# A nanobody against a RelE/StbE toxin

## The starting complex

Our target is a bacterial mRNA interferase toxin of the RelE/StbE family, part of a type II toxin-antitoxin system.

Here is the target: MIIHVHRRFKKRYVKLSPFLREKIDRVIMLFEQTPFAPSLCNHALVGALKDKRAISVTSDIRIIYEMEGEHAVVLFLDVGRHGQVYK

And here is the starting nanobody: DVQLVESGGGLVQPGGSLRLSCAASGRTSSRYNMGWFRQAPGKEREFVVAIGRMGMIVDAVSLEGRFTISRDNAKNTVYLQINSLRPEDTAVYYCASGRPGRLLSMQVGEPPVYWGQGTLVTVSS

In silico complex, binder last:
Amino acid sequence: MIIHVHRRFKKRYVKLSPFLREKIDRVIMLFEQTPFAPSLCNHALVGALKDKRAISVTSDIRIIYEMEGEHAVVLFLDVGRHGQVYK
Amino acid sequence: DVQLVESGGGLVQPGGSLRLSCAASGRTSSRYNMGWFRQAPGKEREFVVAIGRMGMIVDAVSLEGRFTISRDNAKNTVYLQINSLRPEDTAVYYCASGRPGRLLSMQVGEPPVYWGQGTLVTVSS
């Protein structure tokens, strides 16, 4: 698995609290090992975000990503509150 | 114990390119995130770019992607390619290693565990 990080993800990550950044780091570690772990609530998105996927960091914070070749290549597109990232 | 030795610094002209190397000793160094920081005269040390053991790359948002990192796990070495050099890039460049799972947080001040001695890059006018 090769992971790339979009500029938008990086910009939003640095604005989050240290607490949320630590949770995001742990979620990414779990994702690297087990992308479909139940706690991630990994699911495909629909509508304007079709072909994208989401994983959960908290009840409100999501990571949006896209993948190629069954997670051979992953691009983290965005991170933030549900209402911010599903646009 | 992890020891980091940088090389490849020097004097370059504006617009030029330079490749820095960081050799890591100790087999456990392959578990750590590896990255580059820099410190210009009179400024605080700032994050440049890092790479995780699984190949995840994070670079500083402010540096416009001119800094490219790669990792050769067989040689236990990371490389920093610096393109389109500007006088503002004049700094001591430090190789650093950070805790597994803390790659993204290095860009916001998570301290590395190990540091190299630094290699000077000077971009002359």
């Amino acid at each position: 698995m090769i992971i790339h990080v979009h500029r938008r993800f990086k910009k939003r990550y640095v604005k989050l609290s240290p607490f949320l950044r630590e949770k995001i780091d742990r979620v990414i570690m779990l994702f690297e090992q087990t992308p479909f772990a139940p706690s991630l609530c990994n699911h495909a998105l629909v509508g304007a975000l079709k072909d994208k996927r989401a994983i959960s960091v908290t009840s409100d914070i999501r990571i949006i990503y896209e993948m190629e070749g069954e997670h051979a290549v992953v691009l983290f597109l965005d991170v933030g509150r549900h209402g911010q990232v599903y646009k | 114990d992890v020891q980091l030795v940088e090389s490849g610094g020097g004097l370059v002209q504006p617009g030029g390119s330079l490749r820095l190397s960081c050799a890591a000793s100790g087999r456990t160094s392959s578990r750590y995130n590896m990255g580059w920081f820099r410190q210009a005269p009179g400024k605080e040390r700032e994050f440049v770019v890092a790479i995780g053991r699984m190949g995840m790359i994070v670079d500083a948002v402010s540096l416009e992607g001119r800094f490219t990192i790669s990792r050769d796990n067989a040689k236990n070495t990371v490389y920093l390619q610096i393109n389109s050099l500007r006088p503002e890039d004049t700094a001591v460049y430090y190789c650093a290693s950070g805790r597994p799972g803390r790659l993204l947080s290095m860009q916001v001040g998570e301290p590395p565990v190990y540091w190299g001695q630094g290699t000077l890059v000077t971009v002359s006018s």

Every structure and every effect on binding we discuss comes from computation, with no laboratory test behind it. Residues are numbered sequentially along each chain, without an antibody numbering scheme, and all changes are made to the binder.

The nanobody starts out leaning on two loops. In CDR2, M54 lies against the target's E32, M56 nestles among its I3, V5, I28 and F76, and D59 forms a salt bridge with its K10. Framework residue V61 touches the target's K10 and K11. In CDR3, L104 meets the target's aromatic F9 and Y13, Q107 reaches its V14, and V108 covers its V14 and R21.

## CDR3 and the helical face

We begin with L to V at position 103 and P to L at position 112. Predicted affinity stands above that of the starting design. Neither CDR3 position holds a steady contact before or after, but the binder's V58 now reaches the target's K10, and its L104 reaches the target's V5. The loop may be settling differently, though we cannot say which change is responsible. We carry both forward.

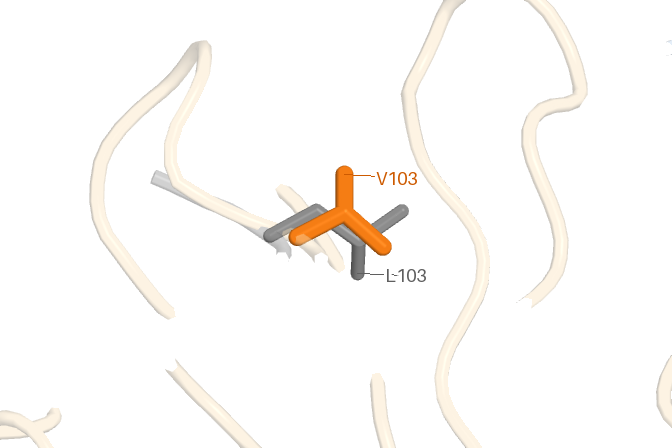
L to V at position 103, with no target residue near enough to draw; close-ups show old side chains in gray, new ones in orange and target residues in blue. In every panel, a dashed line is a polar contact in that particular model; a bond that most other predictions lack is treated as absent in the text.

Next come G to V at position 55, L to F at position 104 and S to E at position 105. Modelled association is strongly disfavored relative to the best design so far, and the binder has no reliable placement. G55 had grazed the target's I2 and I3, L104 sat against its V5, F9 and Y13, and S105 brushed its Y13 and D25. Added bulk could crowd these spots, and a glutamate could repel D25.

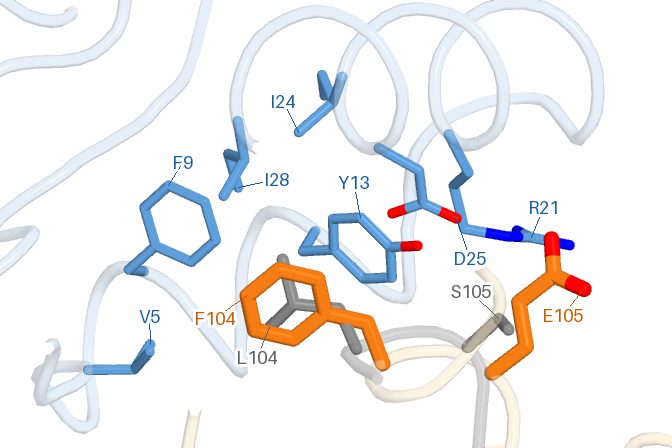
L to F at position 104 and S to E at position 105, with target residues including F9, Y13 and D25.

## CDR2 and the first strand

Now take M to I at position 56, D to W at position 59 and V to L at position 108. The predicted outcome is a large loss of affinity, with no dependable pose. M56 had touched the target's I3, I28 and F76, and V108 its V14. D59 held the target's K10 through a salt bridge and a backbone hydrogen bond. Tryptophan cannot supply that charge, but the two reshaped hydrophobic side chains may matter too.

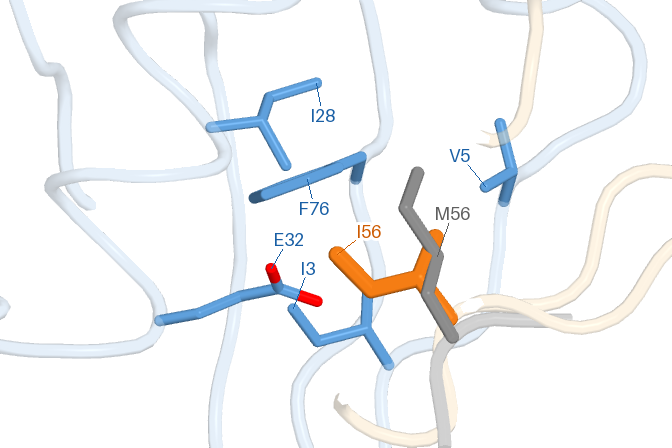
M to I at position 56, laid onto the earlier pose, with the target's I3, V5, I28, E32 and F76.

With I to P at position 57 and D to N at position 59 installed, we expect a far inferior binder. Its position on the target becomes uncertain. I57 had made a backbone-to-backbone hydrogen bond with the target's I3. Proline has no amide hydrogen for such strand pairing, and asparagine removes the charge that paired with the target's K10. Either could contribute.

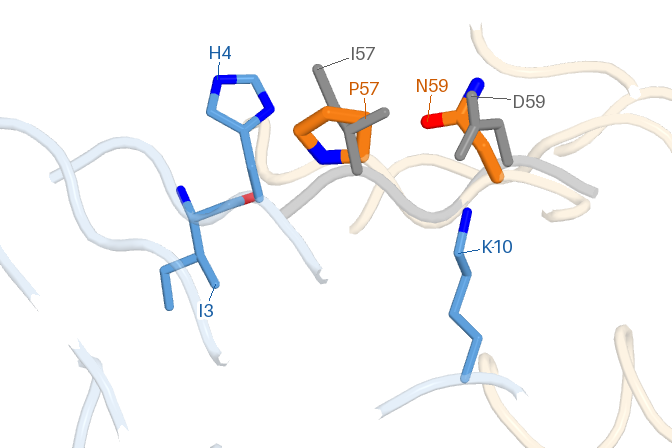
I to P at position 57 and D to N at position 59, laid onto the earlier pose, with the target's I3, H4 and K10.

## Where the two loops meet the target

With L to T at position 104 and S to T at position 105 introduced, computed affinity falls sharply. No convincing complex emerges. Threonine is shorter and more polar than leucine, so it probably covers the target's V5, F9 and Y13 poorly. At 105 it adds a methyl group beside the target's Y13 and D25.

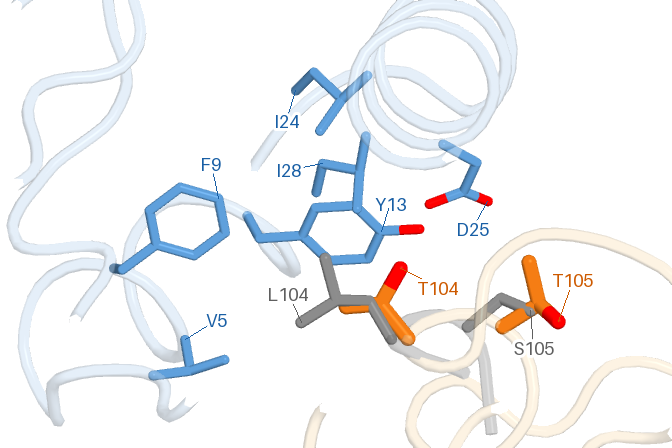
Threonines replacing L104 and S105, laid onto the earlier pose, with target residues including F9, Y13 and D25.

After R to K at position 53 and L to E at position 104, predicted affinity stands far below that of the best design so far. The pose is unresolved. R53 had no steady contact, and lysine keeps its charge. Suspicion falls more naturally on the glutamate, which would put a negative charge into the target's hydrophobic patch, close to its acidic D25.

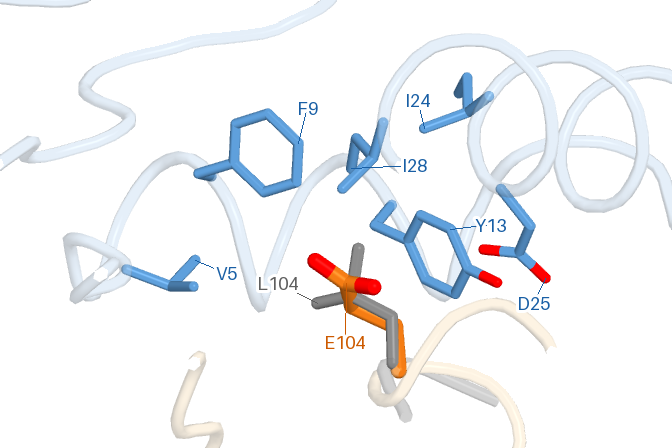
L to E at position 104, laid onto the earlier pose, with target residues including V5, F9, Y13 and D25.

For the design carrying I to V at position 57, V to G at position 58 and S to A at position 105, modelled association is heavily disfavored. We get no trustworthy placement. Valine could in principle keep I57's backbone bond to the target's I3. Glycine, however, removes the side chain that met the target's K10 and may loosen CDR2, while alanine removes a hydroxyl near its Y13 and D25.

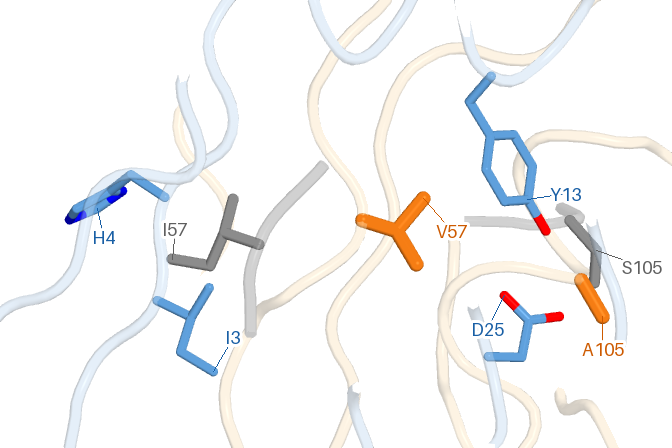
I to V at position 57 and S to A at position 105, laid onto the earlier pose, with the target's I3, H4, Y13 and D25.

## CDR1 and the edges of the site

Here is a single change, N to P at position 33. The predicted outcome is a gain of affinity. Neither side chain makes steady contact from this CDR1 position. Elsewhere, the binder's M56 trades the target's I28 for V5, I57 loses its backbone bond to the target's I3, and R102 loses a salt bridge to the target's E22. These contacts do not explain the gain; perhaps proline stiffens the support for the binding loops. We keep P33.

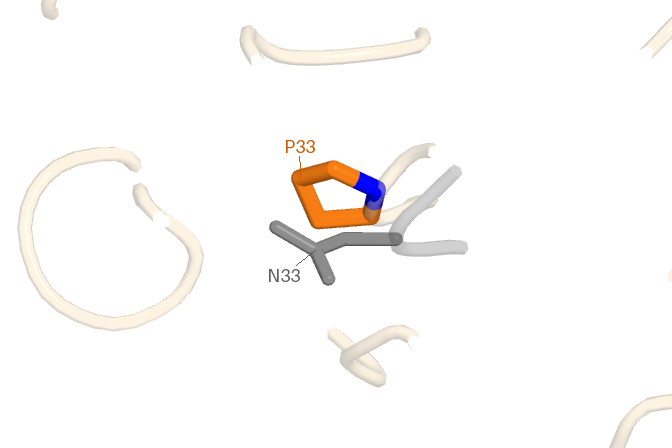
N to P at position 33, with no target residue close enough to draw.

With G to K at position 101 and R to Y at position 102 in place, we expect a much weaker binder. It no longer docks convincingly. G101 had skimmed the target's D25 and M29, while R102 lay along its E22 and D25, forming a salt bridge with the latter. Tyrosine gives up that bridge, and a lysine next door may lack the room or geometry to replace it.

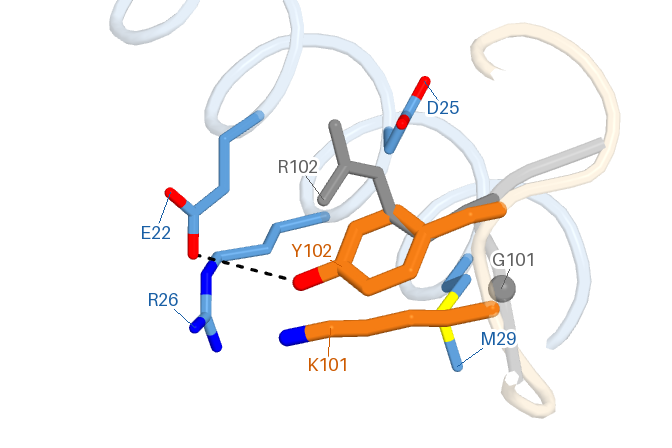
G to K at position 101 and R to Y at position 102, with the target's E22, D25, R26 and M29.

With G to T at position 52 introduced, computed affinity falls. The glycine had no steady contact, and threonine just grazes the target's E32. The binder's M54 loses E32, and M56 moves from the target's V5 back to I28. R102 regains the target's E22 and S105 gains a hydrogen bond to its Y13, evidently without compensating. A side chain here may nudge CDR2 out of place.

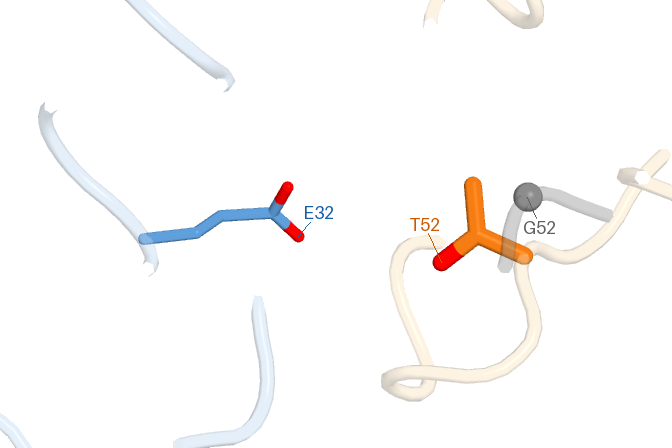
G to T at position 52, with the target's E32.

## Around the target's F9 and Y13

After R to K at position 102, L to P at position 104 and S to V at position 105, predicted affinity stands far below that of the best design so far. No pose is well supported. Lysine retains the charge that met the target's D25, though with different geometry. Proline removes the leucine's reach toward the target's F9 and Y13, and could distort the loop just where S105 made a backbone hydrogen bond to Y13.

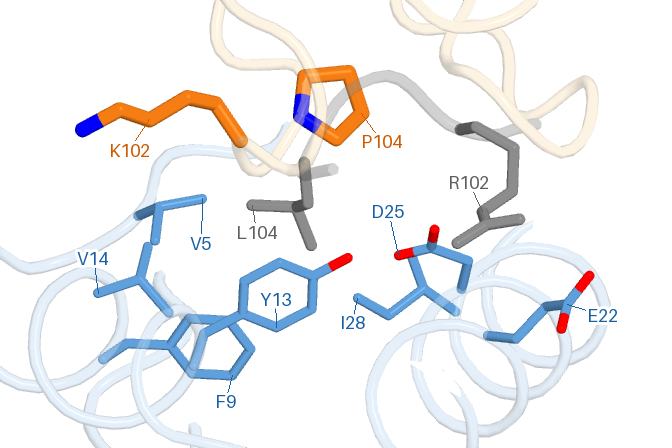
R to K at position 102 and L to P at position 104, with target residues including F9, Y13, E22 and D25.

For the design carrying only L to I at position 104, modelled association is strongly disfavored. Isoleucine still touches the target's F9 and Y13, but the binder's M56 loses the target's F76, and Q107 loses its K10. Size and hydrophobicity are essentially unchanged, so we infer that shape matters. Branching closer to the backbone may alter how the whole binder sits.

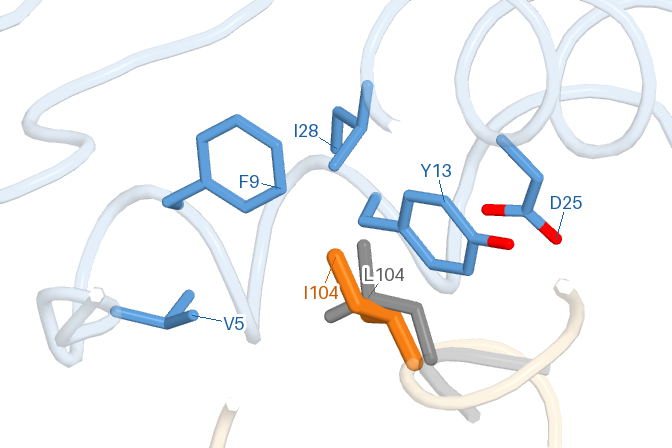
L to I at position 104, with the target's V5, F9, Y13, D25 and I28.

Now consider R to L at position 53, I to V at position 57 and L to P at position 104. The predicted outcome is a large loss of affinity, and the placement is unreliable. R53 had no steady contact, and I57 only brushed the target's I3 and V5. Losing leucine's fit against the target's F9 and Y13 is the likeliest cause, although this design does not isolate it.

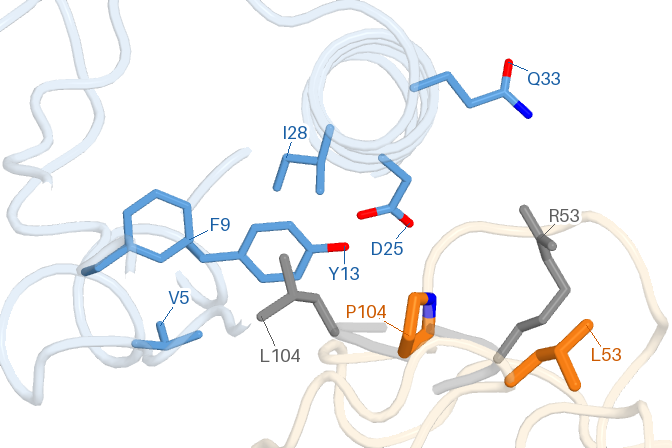
R to L at position 53 and L to P at position 104, laid onto the earlier pose, with target residues including F9, Y13 and Q33.

## CDR2 and the target's E32

With M to R at position 54 and D to Q at position 59 installed, we expect an inferior binder. Arginine rests against the target's E32 as methionine did, without forming a salt bridge. Glutamine keeps the backbone hydrogen bond to the target's K10 but loses the ionic pairing. The binder's E64 picks up a salt bridge to K10, while Q107 loses touch with it. The rearranged charges seem to be a poor trade in this pose.

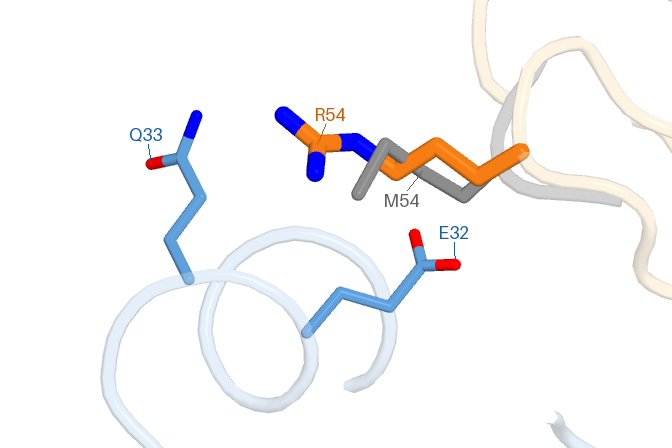
M to R at position 54, with the target's E32 and Q33.

With M to S at position 54, M to L at position 56 and Q to L at position 107 introduced, computed affinity rises. The pose shifts. S54 hydrogen-bonds to the target's E32, where methionine merely leaned. L56 meets the target's M1, I3, I28 and E32, leaving V5 and F76. L107 keeps the target's K10 and exchanges V14 for V5 and Y13, suitable company for a leucine.

The binder's I57 now pairs its backbone with the target's M1 and I3 and lies against I2, while V58 and D59 let go of the target's K10. Better strand pairing and hydrophobic fit plausibly outweigh the lost salt bridge. The three changes share the credit, and all go forward.

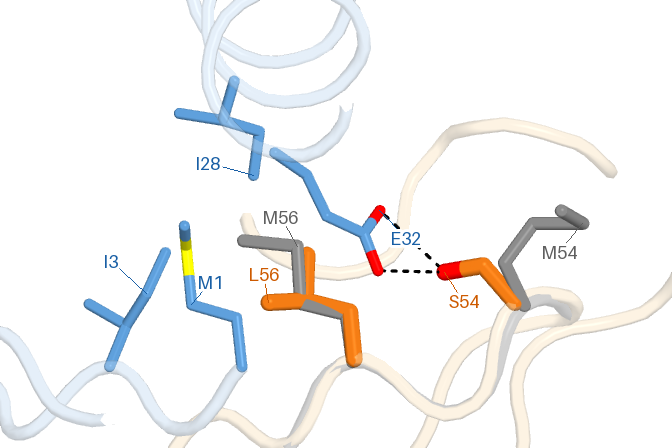
M to S at position 54 and M to L at position 56, with the old binder laid onto the new pose beside the target's M1, I3, I28 and E32.

## The flanks of CDR3 and CDR1

After R to A at position 99 and M to F at position 106, predicted affinity stands below that of the best design so far. Neither position has a steady contact in either form. Yet the binder's V103 and S105 lose backbone hydrogen bonds to the target's D25 and Y13, respectively, and L56 loses the target's I28. This suggests an indirect disturbance of CDR3.

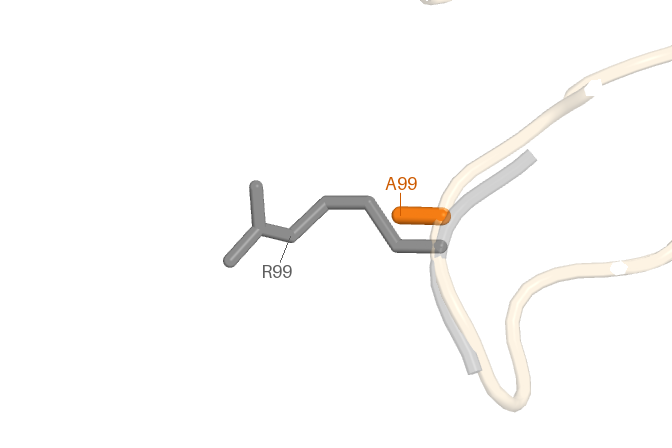
R to A at position 99, with no target residue close enough to draw.

For R to A at position 99 together with P to S at position 100, modelled association is disfavored. Again, neither position holds the target directly. The binder's R102 loses its salt bridge to the target's D25 and approaches the like-charged R26. L56 loses the target's I28 and I57 its backbone bond to M1, although V61 gains the target's L75. Removing proline may let CDR3 drift.

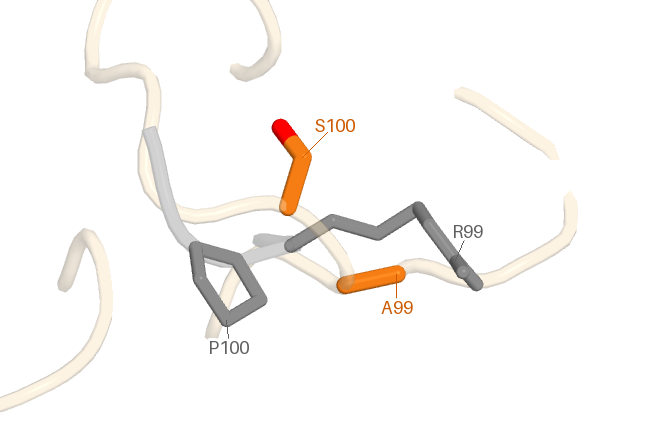
R to A at position 99 and P to S at position 100, with the old binder laid onto the new pose and no target residue near enough to draw.

Now we pair S to A at position 29 with R to A at position 99. The predicted outcome is a gain of affinity. Neither position makes steady contact before or after, so the interface offers no explanation. A99 is evidently compatible with a predicted gain, but we never see it alone and cannot divide the credit. Both alanines stay.

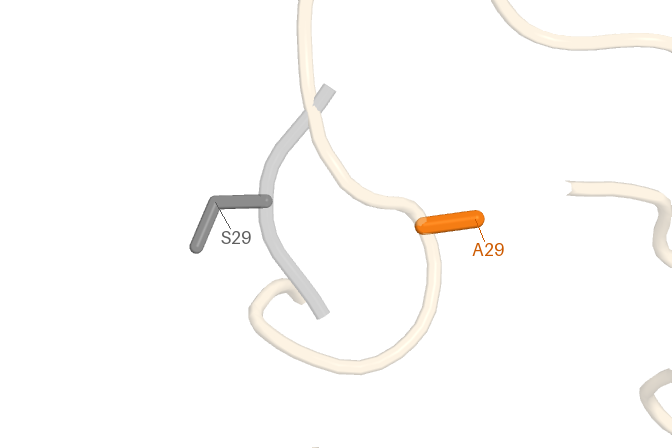
S to A at position 29, with the old binder laid onto the new pose and no target residue near enough to draw.

## The target's H4 and D25

With D to V at position 59 and S to R at position 105 installed, we expect a far inferior binder. V59 preserves the backbone pairing with the target's I3 and V5, but replaces a hydrogen bond to H4 with simple contact. S105 had hydrogen-bonded to the target's Y13 and D25 through both backbone and side chain. Arginine trades that for a salt bridge to D25, while the binder's R102 loses the target's E22 and D25, and V103 loses its backbone bond to D25. One new salt bridge appears to displace a whole network.

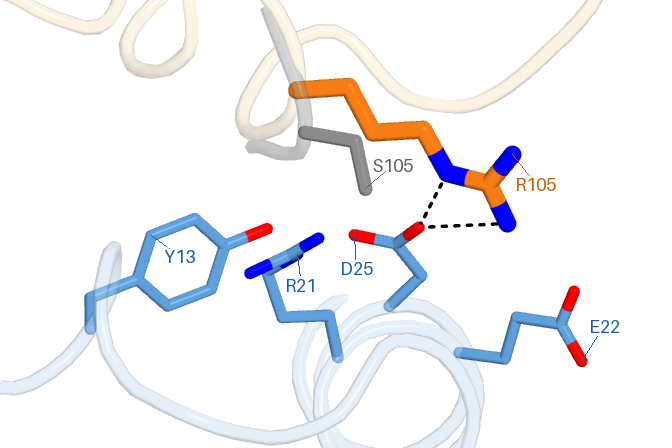
S to R at position 105, with the target's Y13, R21, E22 and D25.

## The interface as a whole

The best design overall carries A29, P33, S54, L56, A99, V103, L107 and L112. It is predicted to bind far better than the start, and its modelled interface is well defined.

Here is its sequence: DVQLVESGGGLVQPGGSLRLSCAASGRTASRYPMGWFRQAPGKEREFVVAIGRSGLIVDAVSLEGRFTISRDNAKNTVYLQINSLRPEDTAVYYCASGAPGRVLSMLVGEPLVYWGQGTLVTVSS

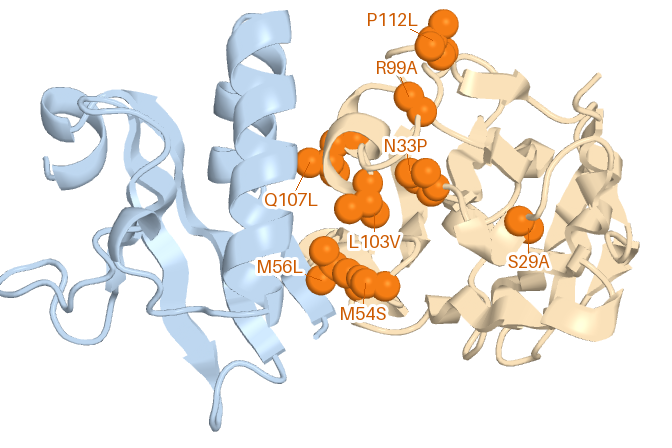
The final complex, with the target in pale blue, the binder in pale orange and the side chains that differ from the start as orange spheres.

So what does this target want? Along its first strand, the predictions favor backbone pairing: the binder's I57 with the target's M1 and I3, D59 with I3 and V5, and V61 with V5. Alongside, they favor a small hydrogen-bonding side chain at 54 for the target's E32, leucine at 56 for its M1 and I3, and aspartate at 59 for its H4.

On the helical face, they favor leucine at 104 against the target's F9, Y13 and I28, leucine at 107 against its V5 and Y13, and valine at 108 against its Y13, V14 and R21. Polar contacts surround this hydrophobic core. The target's D25 takes a salt bridge from the binder's R102 and hydrogen bonds from the backbone of 103 to 105. The small S105 also bonds to D25 and Y13 through its hydroxyl, and the binder's E110 pairs with the target's R21.

The clearest predicted penalties, each from a lone change, are isoleucine for leucine at 104 and threonine for glycine at 52. Combined changes also argue, less directly, against other replacements at 104, proline at 57, and giving up D59, P100, R102 or S105. Away from the contacts, the predictions favor proline at 33, which suggests that the residues supporting the loops deserve attention too.